Scientist: The target is pimeloyl-[acyl-carrier protein] methyl ester esterase from Enterobacterales, with the sequence MKNLYRYSCGEGKLDFVMLHGWGMNSNAWRYIINRFGSHFRLHLFDLPGYGFSQSEESFTLPEISETVLKKAPPQAIWLGWSMGGCIASEIALRYPERVLALITVCSSPCFVSQHQWPRISWQVLSCFEQKLEDHLQNTLEQFLLLQTLGTLNSQRDTTSLKSFLFSRPLPKKEVLKAGLKILRYTDMRDSLNAISVPFLRIYGKLDALVPCKIAELLDEAWPHTESVIMHQSAHVPFISHTDDFLEVILYFYQKYFSH

The starting nanobody, numbered sequentially, is QVQLVESGGGLVQPGGSLRLSCVDSRSSSDRFLMNWYRQAPGKERELVAALFSSGITDYADSVKGRFTISRDNAKNTVYLQMRDLKPEDTAVYYCNLYTFSNIGNAPWGQGTQVTVSS

In silico complex, binder last:
Amino acid sequence: MKNLYRYSCGEGKLDFVMLHGWGMNSNAWRYIINRFGSHFRLHLFDLPGYGFSQSEESFTLPEISETVLKKAPPQAIWLGWSMGGCIASEIALRYPERVLALITVCSSPCFVSQHQWPRISWQVLSCFEQKLEDHLQNTLEQFLLLQTLGTLNSQRDTTSLKSFLFSRPLPKKEVLKAGLKILRYTDMRDSLNAISVPFLRIYGKLDALVPCKIAELLDEAWPHTESVIMHQSAHVPFISHTDDFLEVILYFYQKYFSH
Amino acid sequence: QVQLVESGGGLVQPGGSLRLSCVDSRSSSDRFLMNWYRQAPGKERELVAALFSSGITDYADSVKGRFTISRDNAKNTVYLQMRDLKPEDTAVYYCNLYTFSNIGNAPWGQGTQVTVSS
């Protein structure tokens, strides 16, 4: 990846790397940058193929992880939203010395499973994949709507997501399809139990893409990790409920890094 | 400016109860996380309970089920209700508040001593 876009801002000794979800770009973090950056050093990436990180190639999960890691600080808290959670998790597994803590936001170690596992509808993913061939922009807009569905301010927040997305170049369909493969085939349910750094998992109660029921299952399977369910949020708590989201992060920081 | 005053400590027998109070002398509309900490002799200060501005609570494993944190906004007071106290709960108890504006610089009160005699 020749020109991976990274925007770094904020003041503080502790670095956060922030990774966006499928179909999006780092503008997704816009509502929290100033407050979050008041005490932390933030590193916001447009993932390979997304936003200002345009590419003619598509990338696998390990390739994305390696590309981002080369431009990341030597150590950081890694925060991954949705598909970005897969990337942050991959880095935490393969390069634990680079990770001070892992935070996943509306993410899953296994988005799709044939076993009894809370998941994204397989038909929904297949529908998006099929529509990407001829209706890329409309498909992305439908995906943004699903991210806010059921919340009090769904239309306002979908409008914000559209503004963030369309302010940068859209990803090519090959990039989007590769991202759907990551969501479809990644399964880290067994491997992530080995993570020894602080690991916080944030879920939205109303999230239609990542069912919050997995929080309870993973609390049992990964008893050393922490989870928080934000009861009024869906897939984008850092947009829909910015203050509550930041308070969750602040509490986690205090618990493990503020003494 | 924020000034926090802890009270309600004392000497109690094992199995007893105490209710600690933390009064914020300032009137404020700021969102903040209100926490109780404790520090036993020769040990580091540890988080005991947290009250989020949303009303969500969290507790250290050692006190879960025995301690309850709550807030009375009309009195600008946060409470720590302690039940089934044990000798290992003996410590100075502190309350504190955190916002992103005061991370690392959150003011500490003087604390209140809780002693559980065996």

Colleague: All structures and outcomes here are computed rather than measured, with each effect resting on a model's assessment of the interface.

Scientist: The first trial changes the binder's Phe100 to Leu. This CDR3 ring lies against the target's Phe36, His39, Phe40, Leu246 and Leu250. What happens?

Colleague: It is predicted to be neutral, so the starting design remains the incumbent. Leucine loses that packing but meets the target's Arg35 and keeps a backbone hydrogen bond to His39, which may compensate.

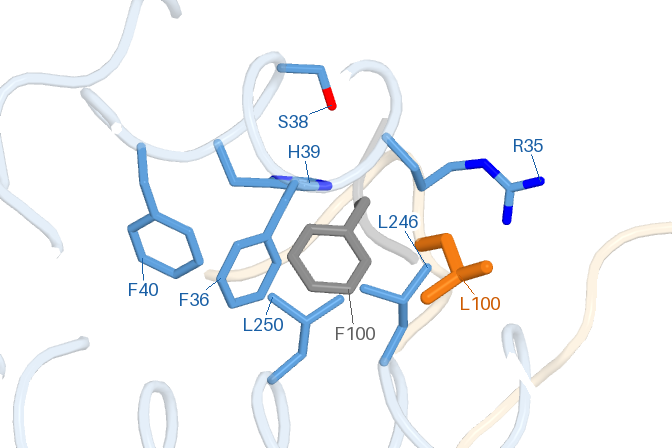
Phe100 to Leu near the target's Arg35, Phe36 and His39, with the old side chain gray, the new one orange and target residues blue. Each close-up shows one of several predicted models, with close polar atoms joined by dashes; the text follows the consensus of the predictions, so the two can differ.

Scientist: What about Tyr98 to Ala, also in CDR3? The tyrosine rests against the target's Gln254.

Colleague: That is a far better predicted binder and becomes the incumbent. Alanine only grazes the target's Leu250 and Gln254, but the binder's Leu33 now reaches Leu250. Removing the bulky ring probably lets the surfaces settle closer.

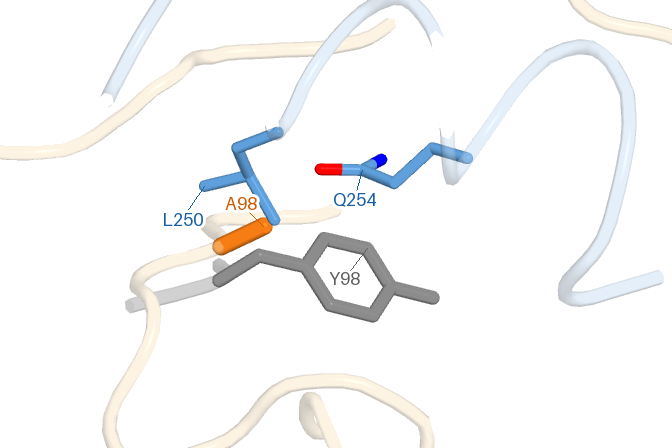
Tyr98 to Ala beside the target's Leu250 and Gln254.

Scientist: And Asp58 to Asn, in CDR2? The aspartate touches and hydrogen-bonds to the target's Tyr251, with the target's Glu226 nearby.

Colleague: This is predicted to be highly beneficial and is carried forward. Asparagine keeps both interactions with Tyr251, and the binder's Phe100 adds contact with the target's Ile249. The likely gain is relief from repulsion by the negative Glu226.

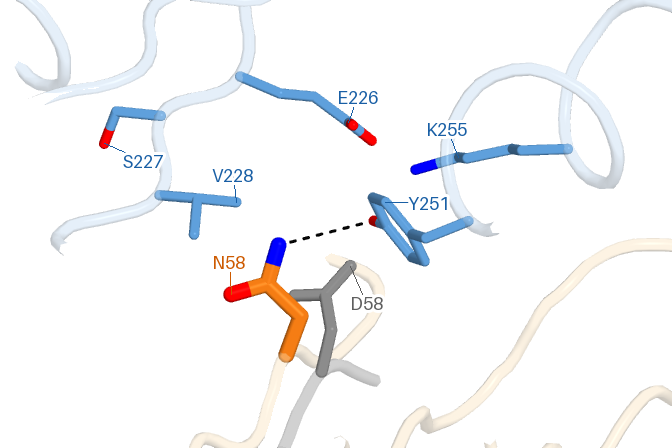
Asp58 to Asn near the target's Glu226 and Tyr251.

Scientist: How does Ile56 to Arg fare? This CDR2 isoleucine leans on the target's His231.

Colleague: It is predicted to be very damaging, so the incumbent stays. The model cannot place this variant reliably, leaving no contacts to explain why. The long, charged side chain may not fit among its present neighbors.

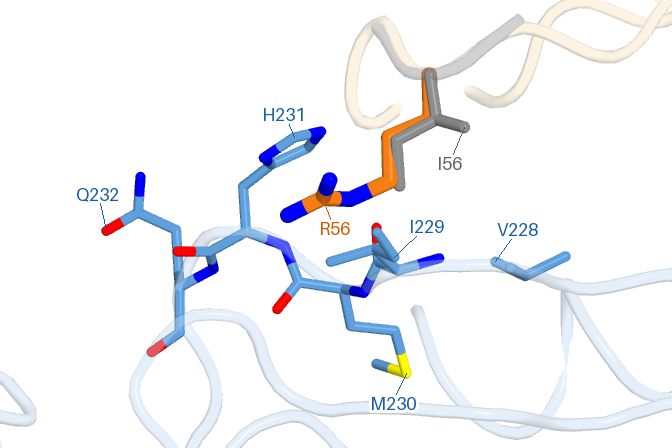
Ile56 to Arg, overlaid on the earlier pose, near the target's Met230 and His231.

Scientist: Suppose we combine Asn35 to Ser, Asn96 to Gln, Phe100 to Leu and Ile103 to Phe. Both asparagines hydrogen-bond to the target's Gln254. Phe100 fills the patch around Phe36 and Leu246, and Ile103 touches His39, Phe40, Leu250 and Tyr253.

Colleague: The result is a poorer predicted binder and is set aside. Both bonds to Gln254 disappear, Leu100 covers less of the patch, and the binder's Arg31 loses its salt bridge to the target's Asp243. Phe103 adds contact with Ile249. The lost interactions plausibly outweigh that, though no single replacement can be blamed.

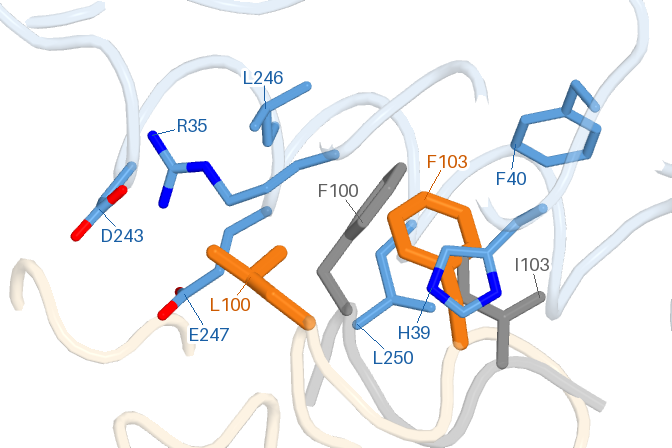
Phe100 to Leu and Ile103 to Phe near the target's His39, Phe40, Leu246 and Leu250.

Scientist: What of Phe52 to Thr, Ile56 to Arg, Asn58 to Met and Gly104 to Pro together? In CDR2, Phe52 covers the target's Glu247, Val248 and Tyr251, Ile56 touches His231, and Asn58 bonds to Tyr251. Gly104, in CDR3, has no lasting contact.

Colleague: This set is predicted to be advantageous, and all four replacements enter the incumbent. Thr52 and the binder's Ser54 hydrogen-bond to the target's Asp244. Arg56 forms a salt bridge with it, lies along Val228 and Met230, and bonds to the backbone of Ile229. Met58 rests on Tyr251, while Pro104 makes no stable contact. Some interactions go, including the salt bridge from the binder's Arg31 to Asp244.

Since Arg56 alone was predicted to be damaging, context seems to matter. Perhaps the smaller Thr52 makes room for it, but the credit belongs to the group.

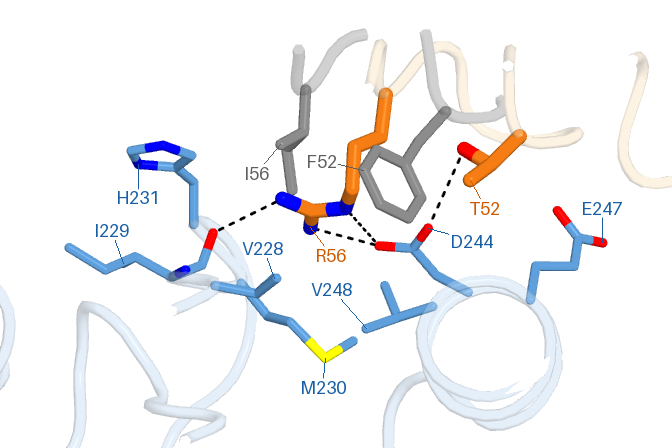
Ile56 to Arg and Phe52 to Thr near the target's Val228, Ile229, Met230, Asp244 and Glu247.

Scientist: Take Arg31 to Lys, Thr52 to Gly, Phe100 to Thr and Ser101 to Leu. Arg31, in CDR1, pairs with the target's Asp243, Thr52 bonds to Asp244, Phe100 fills its hydrophobic patch, and Ser101 brushes Ser38. What is the outcome?

Colleague: The combination is predicted to be very harmful and is dropped. No dependable complex emerges. Losing both the threonine hydroxyl and the aromatic ring could be responsible, but the effects cannot be separated.

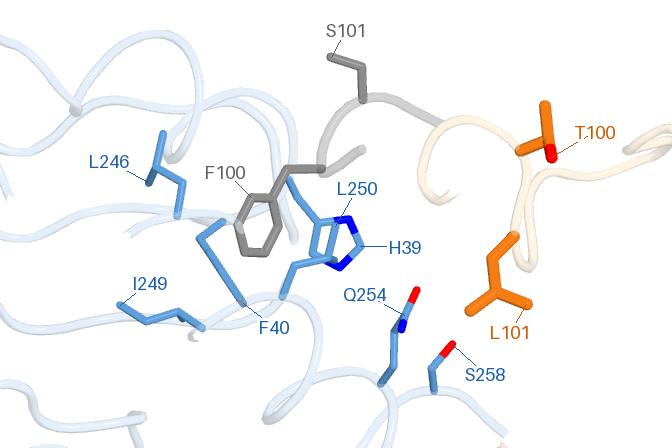
Phe100 to Thr and Ser101 to Leu, overlaid on the earlier pose, near the target's His39, Phe40 and Leu250.

Scientist: How about Asn35 to Leu alone? This CDR1 asparagine hydrogen-bonds to the target's Gln254.

Colleague: It gives a much poorer predicted binder, and the incumbent holds. Leucine only skims Gln254, and the binder's Thr52 loses its bond to the target's Asp244. Leucine is similar in size but cannot hydrogen-bond through its side chain, so the polar amide probably matters.

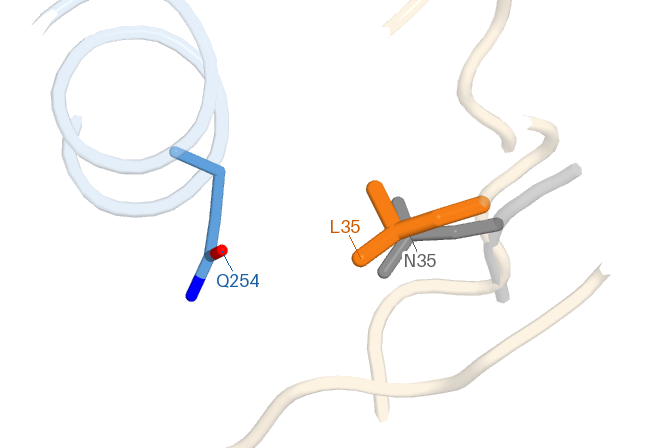
Asn35 to Leu beside the target's Gln254.

Scientist: And Met58 to Gln? The methionine lies against the target's Tyr251.

Colleague: That is predicted to be strongly deleterious and is not kept. The binder's placement becomes uncertain. Glutamine has a similar length but may pack less well against the ring. Polarity alone is an incomplete explanation, since asparagine served here in an earlier setting.

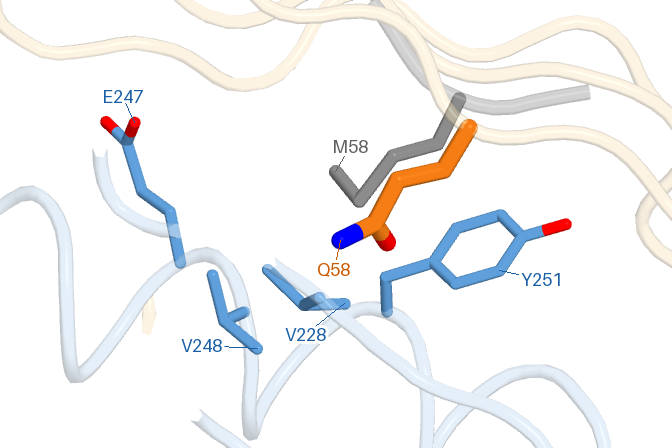
Met58 to Gln near the target's Val228 and Tyr251.

Scientist: Consider Phe32 to Leu, Thr52 to Phe, Met58 to Asp and Ala98 to Pro. Phe32, in CDR1, grazes the target's Glu247, Thr52 bonds to Asp244, Met58 meets Tyr251, and Ala98 lightly touches Leu250 and Gln254.

Colleague: Together they are predicted to be severely damaging, so the incumbent is unchanged. The model finds no trustworthy arrangement. Restoring Phe52 might crowd Arg56, Asp58 might revive the repulsion, and proline might distort CDR3, but none is isolated.

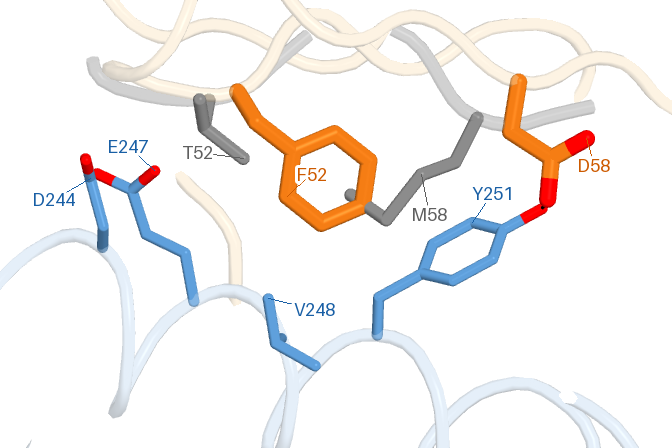
Thr52 to Phe and Met58 to Asp near the target's Asp244, Glu247 and Tyr251.

Scientist: What does Phe100 to Asn do? The ring contacts the target's Phe36, His39, Phe40, Leu246, Ile249 and Leu250.

Colleague: It makes a far poorer predicted binder and is discarded. No convincing binding mode appears. Leucine was predicted to be tolerated in the starting design, so this largely nonpolar patch probably needs a hydrophobic partner, though not necessarily an aromatic one.

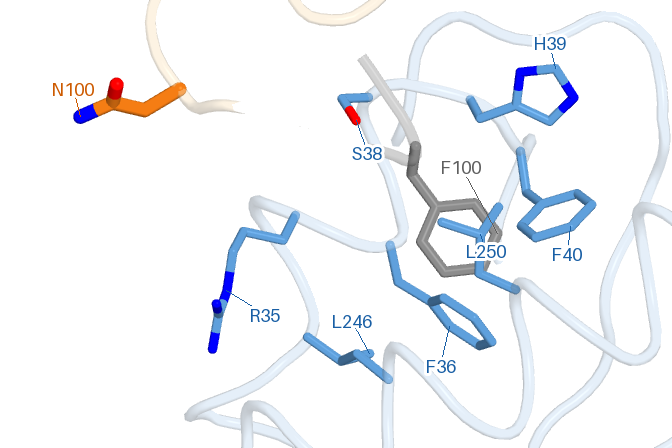
Phe100 to Asn, overlaid on the earlier pose, near the target's Phe36, Phe40, Leu246 and Leu250.

Scientist: What about Thr52 to Arg? Threonine bonds to the target's Asp244 and touches Glu247.

Colleague: The replacement is predicted to be very harmful and is left out. With no reliable complex, the reason is speculative. A positive charge might seem to suit those acids, but a long arginine could compete with the binder's Arg56 for space and repel it.

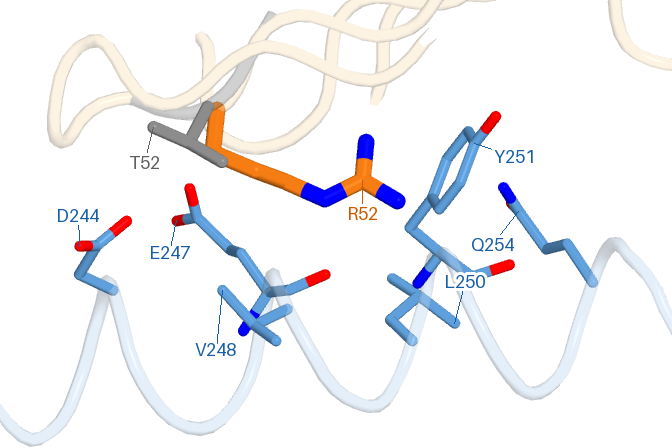
Thr52 to Arg, overlaid on the earlier pose, near the target's Asp244 and Glu247.

Scientist: And Leu33 to Phe, in CDR1? Leucine sits against the target's Leu250 and Tyr251.

Colleague: This is predicted to be highly deleterious, and the incumbent stands. Phenylalanine keeps those contacts and adds Glu247. However, the binder loses the hydrogen bonds from Thr52 to the target's Asp244 and from Tyr59's backbone to Tyr251. The larger ring probably nudges CDR2 out of position.

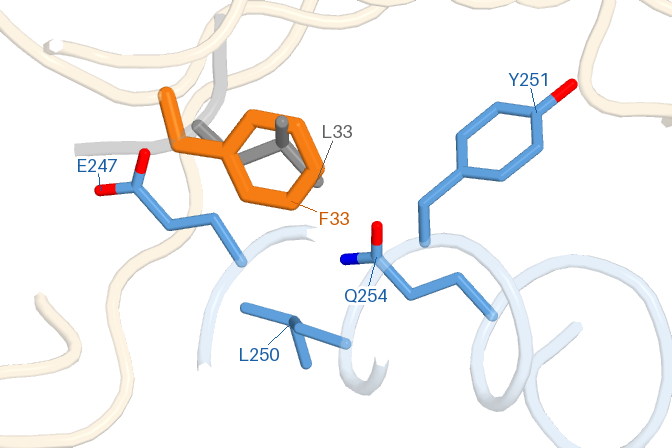
Leu33 to Phe near the target's Glu247, Leu250 and Tyr251.

Scientist: How does Met58 to Ser turn out, given methionine's contact with the target's Tyr251?

Colleague: It is a much poorer predicted binder and is not adopted. The model cannot settle on how it docks. Serine is probably too short and polar to replace methionine against the ring.

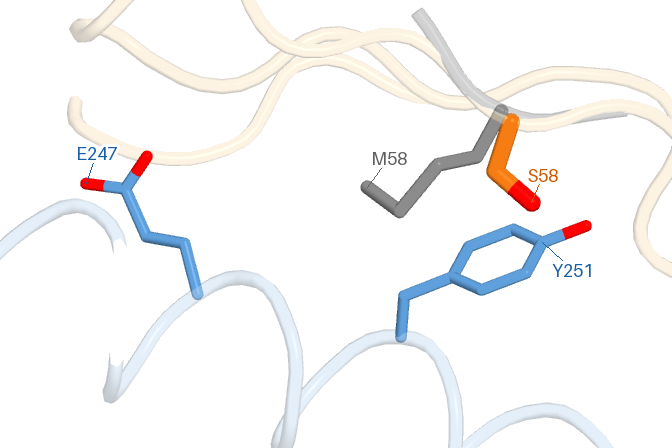
Met58 to Ser, overlaid on the earlier pose, near the target's Glu247 and Tyr251.

Scientist: Which design is best overall?

Colleague: The incumbent carrying Phe52 to Thr, Ile56 to Arg, Asp58 to Met, Tyr98 to Ala and Gly104 to Pro. It is a far better predicted binder than the start, with a confidently modelled interface. Its sequence is QVQLVESGGGLVQPGGSLRLSCVDSRSSSDRFLMNWYRQAPGKERELVAALTSSGRTMYADSVKGRFTISRDNAKNTVYLQMRDLKPEDTAVYYCNLATFSNIPNAPWGQGTQVTVSS

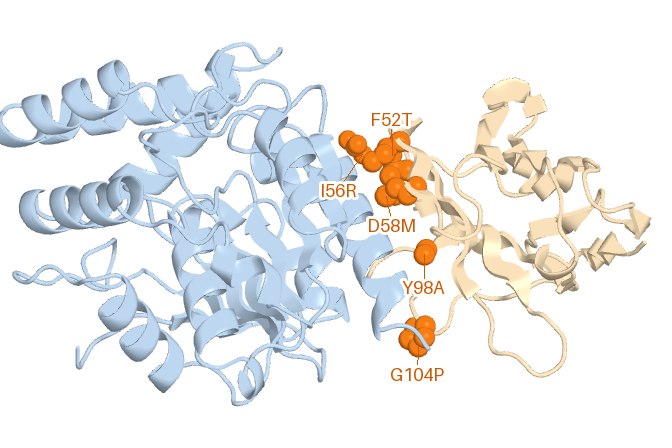
The final complex, with the target pale blue, the binder pale orange and side chains that differ from the start as orange spheres.

Scientist: So what does this target want from a binder?

Colleague: The predictions favor hydrophobic packing flanked by well-placed polar groups, mostly along the target helix running from Asp243 to Lys255. The binder's Phe100 and Ile103 cover the patch around the target's His39, Phe40 and Leu250. Leu33 meets Leu250 and Tyr251, and the binder's Leu47, Ala50 and Met58 also surround that tyrosine.

On the polar side, the binder's Asn35 bonds to the target's Gln254, Arg31 pairs with Asp243, and Ser53 bonds to Glu247. Thr52, Ser54 and Arg56 converge on Asp244, with that arginine favored only alongside its accompanying replacements.

In the binder, the predictions argue against bulky rings at 33 and 98, a nonpolar residue at 35, arginine at 52 and a small polar residue at 100. At 58, they disfavor a negative charge and, in the final setting, glutamine or serine in place of methionine.